The target is a DUF6292 family protein from Streptomycetaceae; the sequence used here may be one domain of it.

Target sequence: MERLPHEPYINAVISAITAAGHSVGPDTFTQYATHDGEVTLLEAFLDLGGDPHGATSGPGRAGLVWCQTTGWLRGAYYGRGQLGSLDDVFAGHCVLPTPASVAASVREPGGRPRTAAEDTAPAQGPLPTEITAALDQGDMTEDLAARLAAYWPQPH

Starting binder design, the first reference: MNRKEKLKEALIEKLGISEEKAEELLDKYGEDMSDLFDKLVAEGKSKEEIRREMFKYGLQIGFKNYGMKERFEKVIPVFIVFIKFLLKNR

Predicted starting complex, target first:
Amino acid sequence: MERLPHEPYINAVISAITAAGHSVGPDTFTQYATHDGEVTLLEAFLDLGGDPHGATSGPGRAGLVWCQTTGWLRGAYYGRGQLGSLDDVFAGHCVLPTPASVAASVREPGGRPRTAAEDTAPAQGPLPTEITAALDQGDMTEDLAARLAAYWPQPH
Amino acid sequence: MNRKEKLKEALIEKLGISEEKAEELLDKYGEDMSDLFDKLVAEGKSKEEIRREMFKYGLQIGFKNYGMKERFEKVIPVFIVFIKFLLKNR
């Protein structure tokens, strides 16, 4: 099946979150929206459950949003695609935070909206076709494309 | 032609919507998007910083006010057209 340009990265983030002991709920999605090449959004939403082991007065359900322009944002999740105010997860410049960095941000109670992140190293060599197509349409920068490519299977 | 009229024409051209629908979207979001843009320009933000903040605003509105399908099909494209227009005509 065809993969979206950012899907391997988002899947790596989901895996890191799960490995850290957190749940990722069923409202989670990854999307590539385009309208006639002029309107483009690479996006993901991660449905983070509430604190299953916290106090009954703990925070509600949370969500993480990624897009190619904003990076990672966090908000309270009310279900059915509705989020409250979105705050930056990371304060410093980071083109594509490593999955481990994103998973670490989930761990903190209430989150750390200005936590520095470790950036993904850019891949060497040719870019996957799906990434090249998005890059050629102006849907992402060359730097982001190279970093997203790091999560794609390497050829022999 | 003023900014509002140019934005209306951009919505009609890029999204293929009626003039009446474009006017409705401008009445609902146009001033707030323009005010945010003007604020960020006045603060000396770079083109890339302005794009990030305006996308964040559009995502916040979409997630706050719409279901998942309507957000992607009806609202996000509108904000992207607004942002591209404002940055192009800075």

All structures and all verdicts on better or worse binding below were computed, not measured in the laboratory, so whether any of these designs really binds is unknown.

## Mutant 1: positions 55, 63 and 80

This mutant combined F to E at position 55, F to L at position 63 and I to V at position 80. It was predicted to bind far worse than the starting design, which stayed the reference.

In the reference, binder F55 and F63 sat on helix 3. F55 lay against target T69, while F63 filled a pocket lined by target F45, V65 and L83 and paired backbone to backbone with L83. I80, on helix 4, touched target V39. The model gave the mutant no reliable bound arrangement, so its new contacts cannot be read. One plausible reason is that leucine, smaller than phenylalanine and not aromatic, filled the pocket at 63 less well. The three changes came together, though, and none can be blamed alone.

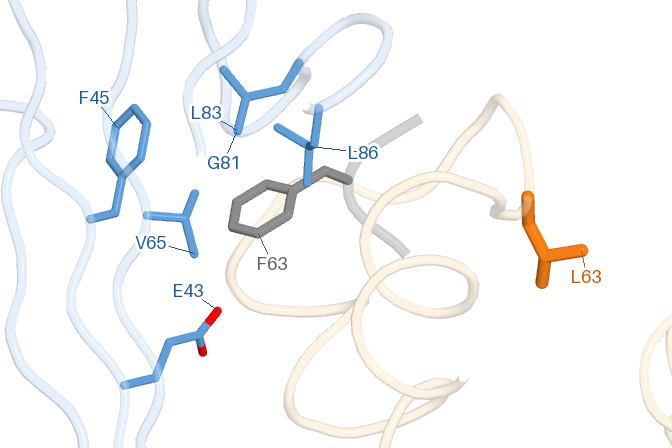
Close-up of F to L at position 63, laid onto the earlier design's pose, near target F45, V65 and L83; the old side chain is gray, the new one orange and the target's residues blue. Here and below, any dashes link polar atoms that lie close in one sampled model; some don't hold up in repeat predictions, and the text doesn't count them.

## Mutant 2: position 68

Here a single residue changed: M to E at position 68, on helix 4. The mutant was predicted to bind better than the reference and replaced it.

Both the old methionine and the new glutamate rested against target F29. Elsewhere, binder R52 gained a contact with target T70. Neither observation clearly explains the gain. What the result does show, because the change was made alone, is that the model did not need a greasy side chain at this spot.

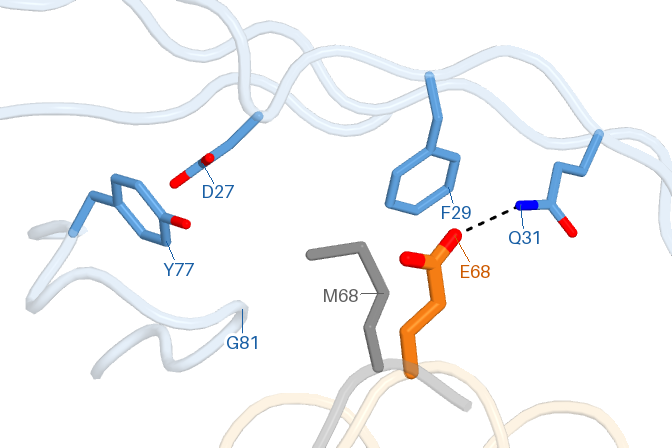
Close-up of M to E at position 68, near target F29 and Q31.

## Mutant 3: positions 56 and 66

The changes were K to E at position 56, on helix 3, and Y to F at position 66, in the loop before helix 4. The prediction was far worse binding, and the reference was kept.

K56 had lain along target L73 and formed a salt bridge with target D88. Y66 had made a hydrogen bond to target Q82 through its backbone, which a side-chain change does not remove directly. The mutant's pose was too uncertain to show what replaced these contacts. The likelier culprit is position 56, where glutamate would put a negative charge near the negative D88, but the pair was never separated.

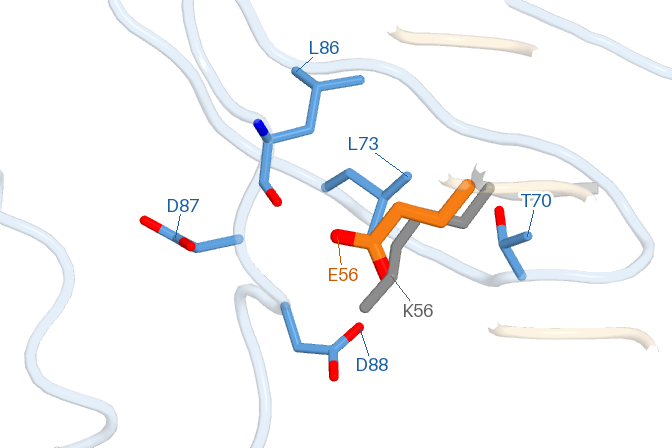
Close-up of K to E at position 56, near target L73, D87 and D88.

## Mutant 4: positions 56 and 84

K56 changed again, this time K to N, together with K to F at position 84 on helix 4. This mutant too was predicted to bind far worse, so the reference did not move.

The reference had two salt bridges at these positions: K56 with target D88, and K84 with target E38. Asparagine is polar but uncharged, and phenylalanine is neither, so both changes gave up a positive charge facing a negative one. That loss may account for the result, although the model offered no trustworthy pose to confirm it, and the two effects cannot be told apart.

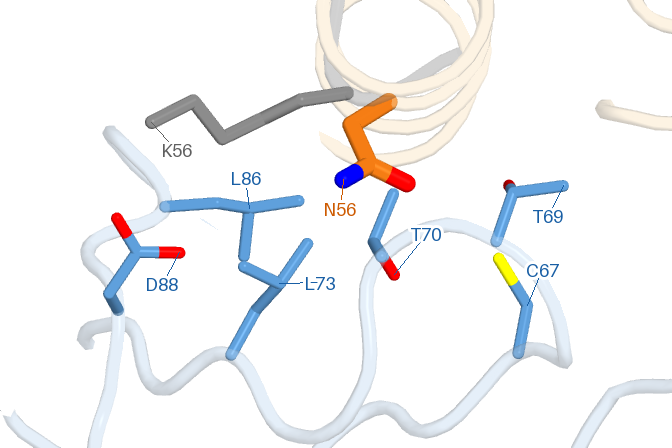
Close-up of K to N at position 56, laid onto the earlier design's pose, near target L73 and D88.

## Mutant 5: positions 63 and 68

This mutant carried F to Y at position 63 and E to R at position 68. It was predicted to bind better than the reference and became the new one.

Y63 kept all that F63 had touched (target F29, E43, V65 and L83, along with the backbone pairing to L83), added F45, and formed a hydrogen bond to E43. R68 stayed against F29 and gained a hydrogen bond to target Q31. The neighbors shifted as well: binder R71 exchanged its salt bridge with E43 for a hydrogen bond to the backbone of target G81, and F72 left F29 and E43 for Y32. The two new polar contacts, made without losing the greasy ones, probably helped, but how much each contributed is unknown.

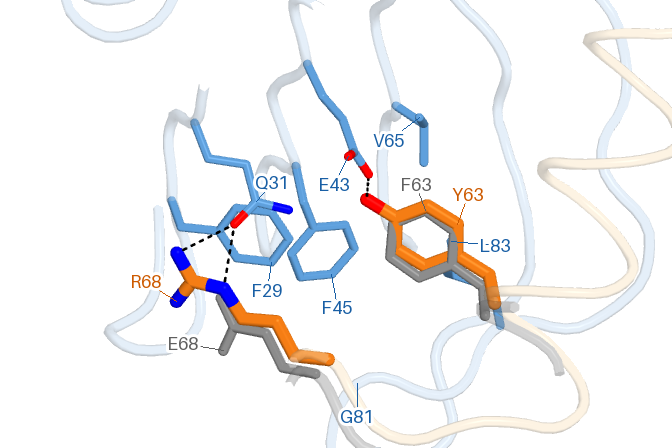
Close-up of F to Y at position 63 and E to R at position 68, near target F29, Q31, E43 and L83.

## Mutant 6: position 72

The one change was F to I at position 72, on helix 4. Predicted binding was about the same, and the reference was kept.

F72 had touched target Q31, Y32 and A33; the smaller isoleucine held only Q31. Meanwhile binder R71 swapped its hydrogen bond at G81 for a salt bridge with E43. That swap may have offset the lost contacts, or those contacts may have counted for little.

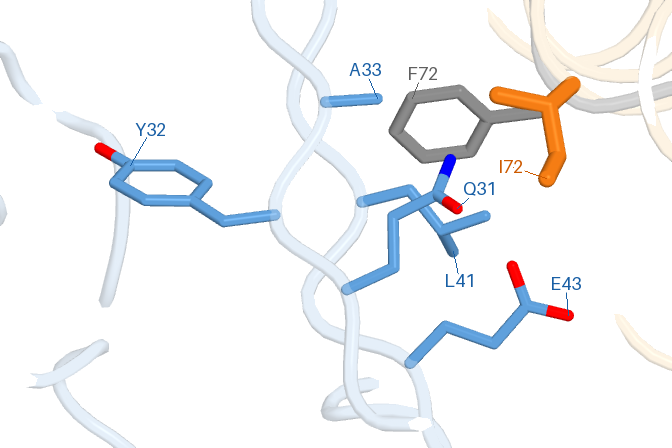
Close-up of F to I at position 72, near target Q31, Y32 and A33.

## Mutant 7: positions 55, 76 and 84

Three changes were made: F to L at position 55, I to M at position 76 and K to T at position 84. The mutant was predicted to bind about as well as the reference, which remained in place.

L55 touched target T69, as F55 had, and also T70. M76, on helix 4, stayed on target L41, so one greasy residue stood in for another. T84 lost the hydrogen bond that K84 had made to the backbone of target E38. With all three changed together, a small gain at one position could be hiding a small loss at another.

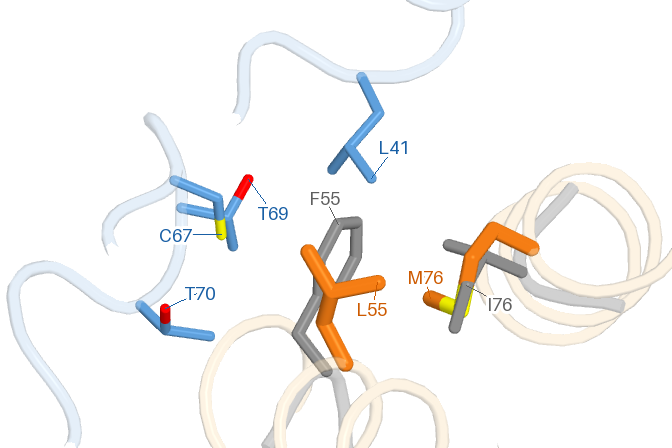
Close-up of F to L at position 55 and I to M at position 76, near target L41, T69 and T70.

## Mutant 8: positions 51, 55 and 58

This mutant changed R to K at position 51, F to M at position 55 and G to A at position 58, all on helix 3. It was predicted to bind better and became the reference.

K51 kept both the positive charge of R51 and its contact with target T69. M55 reached T69 and T70, where F55 had touched only T69. Position 58 had no steady contact with the target before or after. The contacts do not settle the cause: leucine at 55 had also reached T70 in the previous mutant, without a predicted gain.

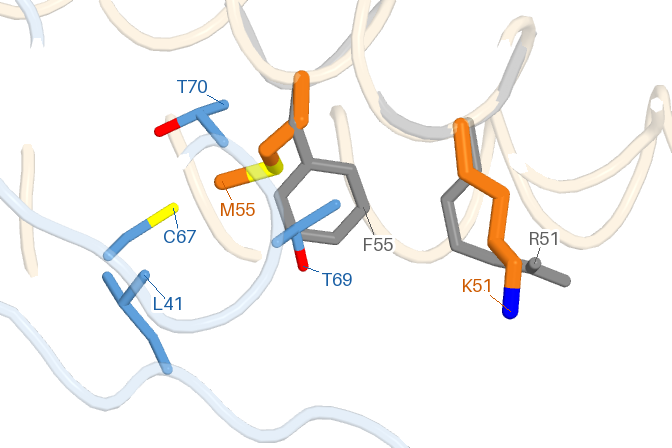
Close-up of F to M at position 55 and R to K at position 51, near target T69 and T70.

## Mutant 9: positions 53 and 72

The pair was E to L at position 53, on helix 3, and F to E at position 72. Predicted binding held level, and the reference was not replaced.

E53 had sat near target D88, negative beside negative, and L53 removed that clash of charge without making a steady contact. At 72, phenylalanine had touched Q31, Y32, A33 and L41. Glutamate kept only Q31 and came close to the like-charged E43, while binder Y63 lost its contact with F29. Relief at one site may have balanced strain at the other, but this pair alone cannot show it.

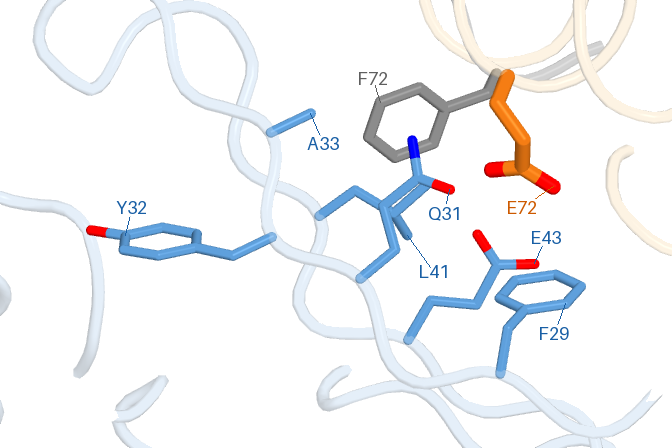
Close-up of F to E at position 72, near target Q31, Y32, L41 and E43.

## Mutant 10: positions 15, 52 and 63

The changes were L to N at position 15, on helix 1, and R to Y at position 52 and Y to S at position 63, both on helix 3. The mutant was predicted to bind far worse, and the reference stood.

L15 had rested on target H35 and V39; N15 made only faint contact with H35 and D36. Y52 actually gained ground, touching T70, D88 and H93 and forming a hydrogen bond to D88. S63 kept the backbone pairing and a contact with L83, but lost F29, E43, F45 and V65, including the hydrogen bond to E43. Serine is probably too small to fill that pocket, though the loss at 15 may have added to the damage.

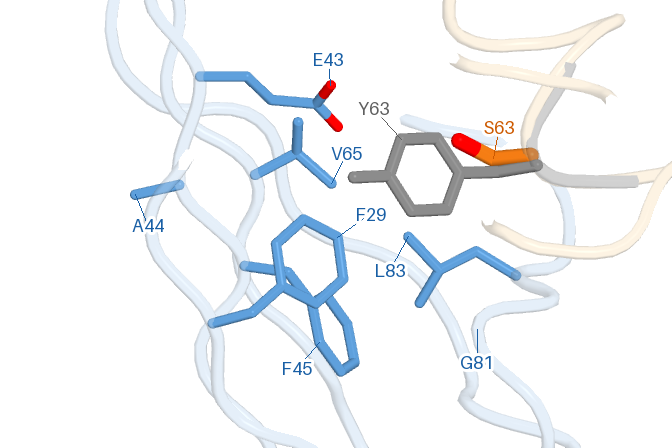
Close-up of Y to S at position 63, near target F29, E43, F45, V65 and L83.

## Mutant 11: positions 55 and 68

M to Y at position 55 was joined by R to M at position 68. This mutant was predicted to bind worse, and the reference was retained.

Y55 kept T69 and touched L41, but lost T70. M68 still lay against F29, yet could not replace the hydrogen bond R68 had made to Q31. Losing that polar contact is a reasonable explanation, with the bulkier residue at 55 as a possible second cause.

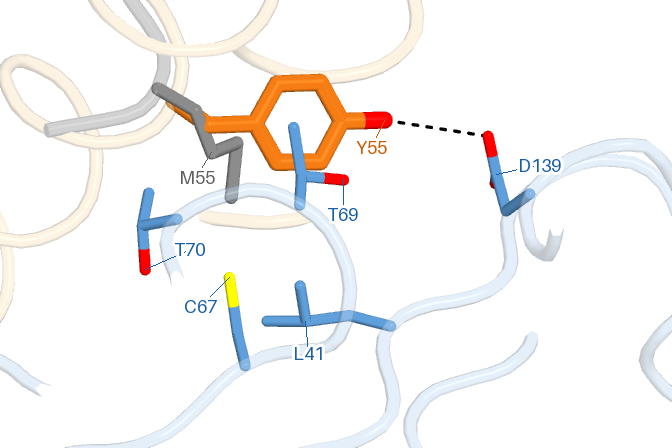
Close-up of M to Y at position 55, near target L41, T69 and T70.

## Mutant 12: positions 31, 32 and 72

Two changes on helix 2, E to K at position 31 and D to E at position 32, accompanied F to E at position 72. Predicted binding was about equal to that of the reference, which was kept.

Neither helix 2 residue had a steady target contact in either version. E72 again held only Q31 and sat near E43, and Y63 again lost F29. Binder Q60 gained a hydrogen bond to the backbone of target G84, which may have made up for part of this.

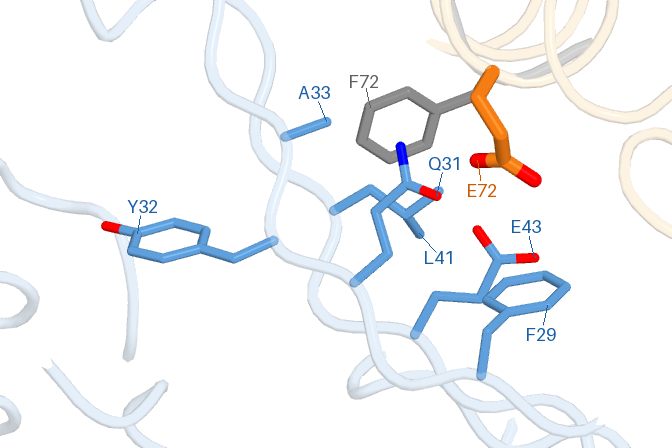
Close-up of F to E at position 72, near target Q31, Y32, A33 and E43.

## Mutant 13: position 9

E to A at position 9, on helix 1, was the only change. It made no real difference to predicted binding, and the reference stayed.

Neither side chain had a steady contact with the target, which fits the flat result.

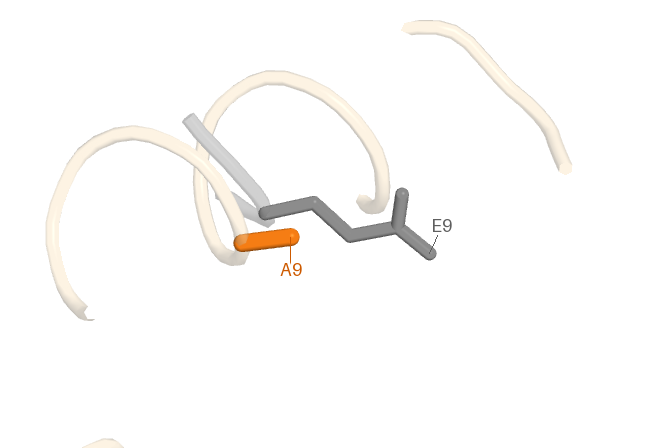
Close-up of E to A at position 9, where no target residue is close enough to be drawn.

## Mutant 14: positions 54 and 72

M to L at position 54, on helix 3, was paired with F to E at position 72. The mutant was predicted to bind about as well as the reference, which was not replaced.

Position 54 had no steady target contact before or after. E72 kept Q31 and lost Y32, A33 and L41, and binder I76 also came away from L41. The prediction did not register these losses as a clear cost.

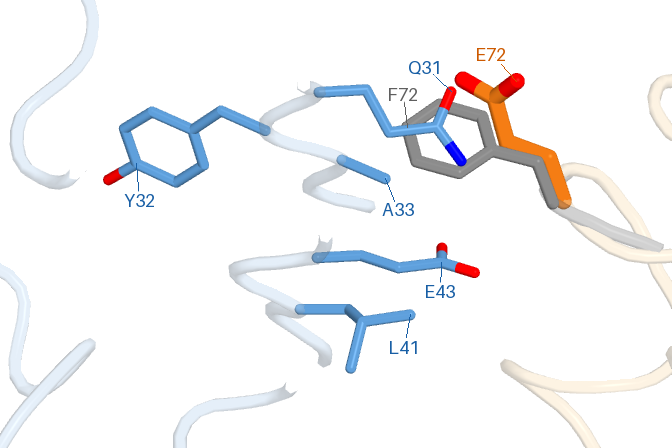
Close-up of F to E at position 72, near target Q31, Y32, A33 and L41.

## Mutant 15: position 72

This time F to E at position 72 was made alone. Predicted binding was again about the same, and the reference was kept.

The contacts with Y32, A33 and L41 disappeared, E72 came near the like-charged E43, and Y63 lost F29. With no other change to compensate, the model appears simply to tolerate either residue here.

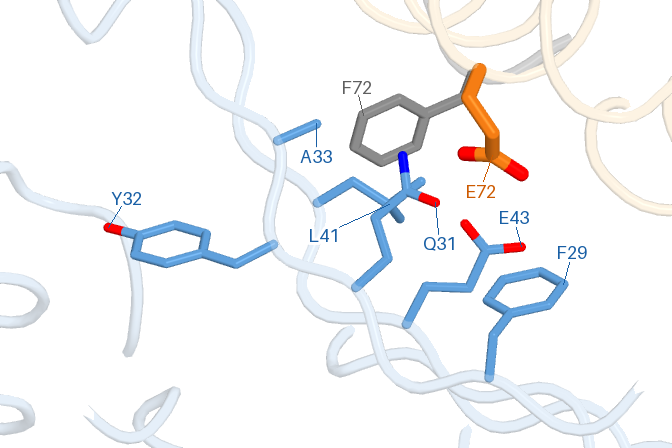
Close-up of F to E at position 72, near target F29, Q31, Y32 and E43.

## The best design and what the target wants

The best design overall was mutant 8, predicted to bind far better than the starting design.

Final sequence: MNRKEKLKEALIEKLGISEEKAEELLDKYGEDMSDLFDKLVAEGKSKEEIKREMMKYALQIGYKNYGRKERFEKVIPVFIVFIKFLLKNR

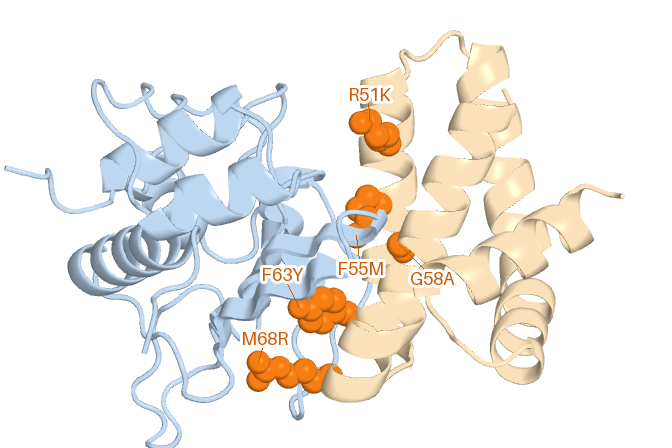
The whole final complex, with the target pale blue, the binder pale orange and the side chains that differ from the start shown as orange spheres.

The predictions favor a large aromatic residue at position 63, in the pocket formed by F29, F45, V65 and L83. Tyrosine looks best, since it can also bond to E43; leucine and serine both appeared in far worse mutants, though always beside other changes.

Position 56 seems to need a positive charge facing D88. Both glutamate and asparagine there came with large predicted losses, again in combination. At 68, beside F29 and Q31, a polar side chain is favored: glutamate beat methionine on its own, and arginine did well alongside Y63.

Near T69 and T70, methionine at 55 belonged to the best design, while glutamate and tyrosine appeared in mutants that fared worse. Around H35 and V39, a greasy residue at 15 is the safer choice, though asparagine was tested only in company. Position 84 is less clear: threonine was tolerated, while phenylalanine appeared only in a far worse mutant.

Position 72 is forgiving, accepting phenylalanine, isoleucine or glutamate, and position 9, away from the target, tolerated alanine. What the predictions warn against most is shrinking the residue at 63 or removing the positive charge at 56.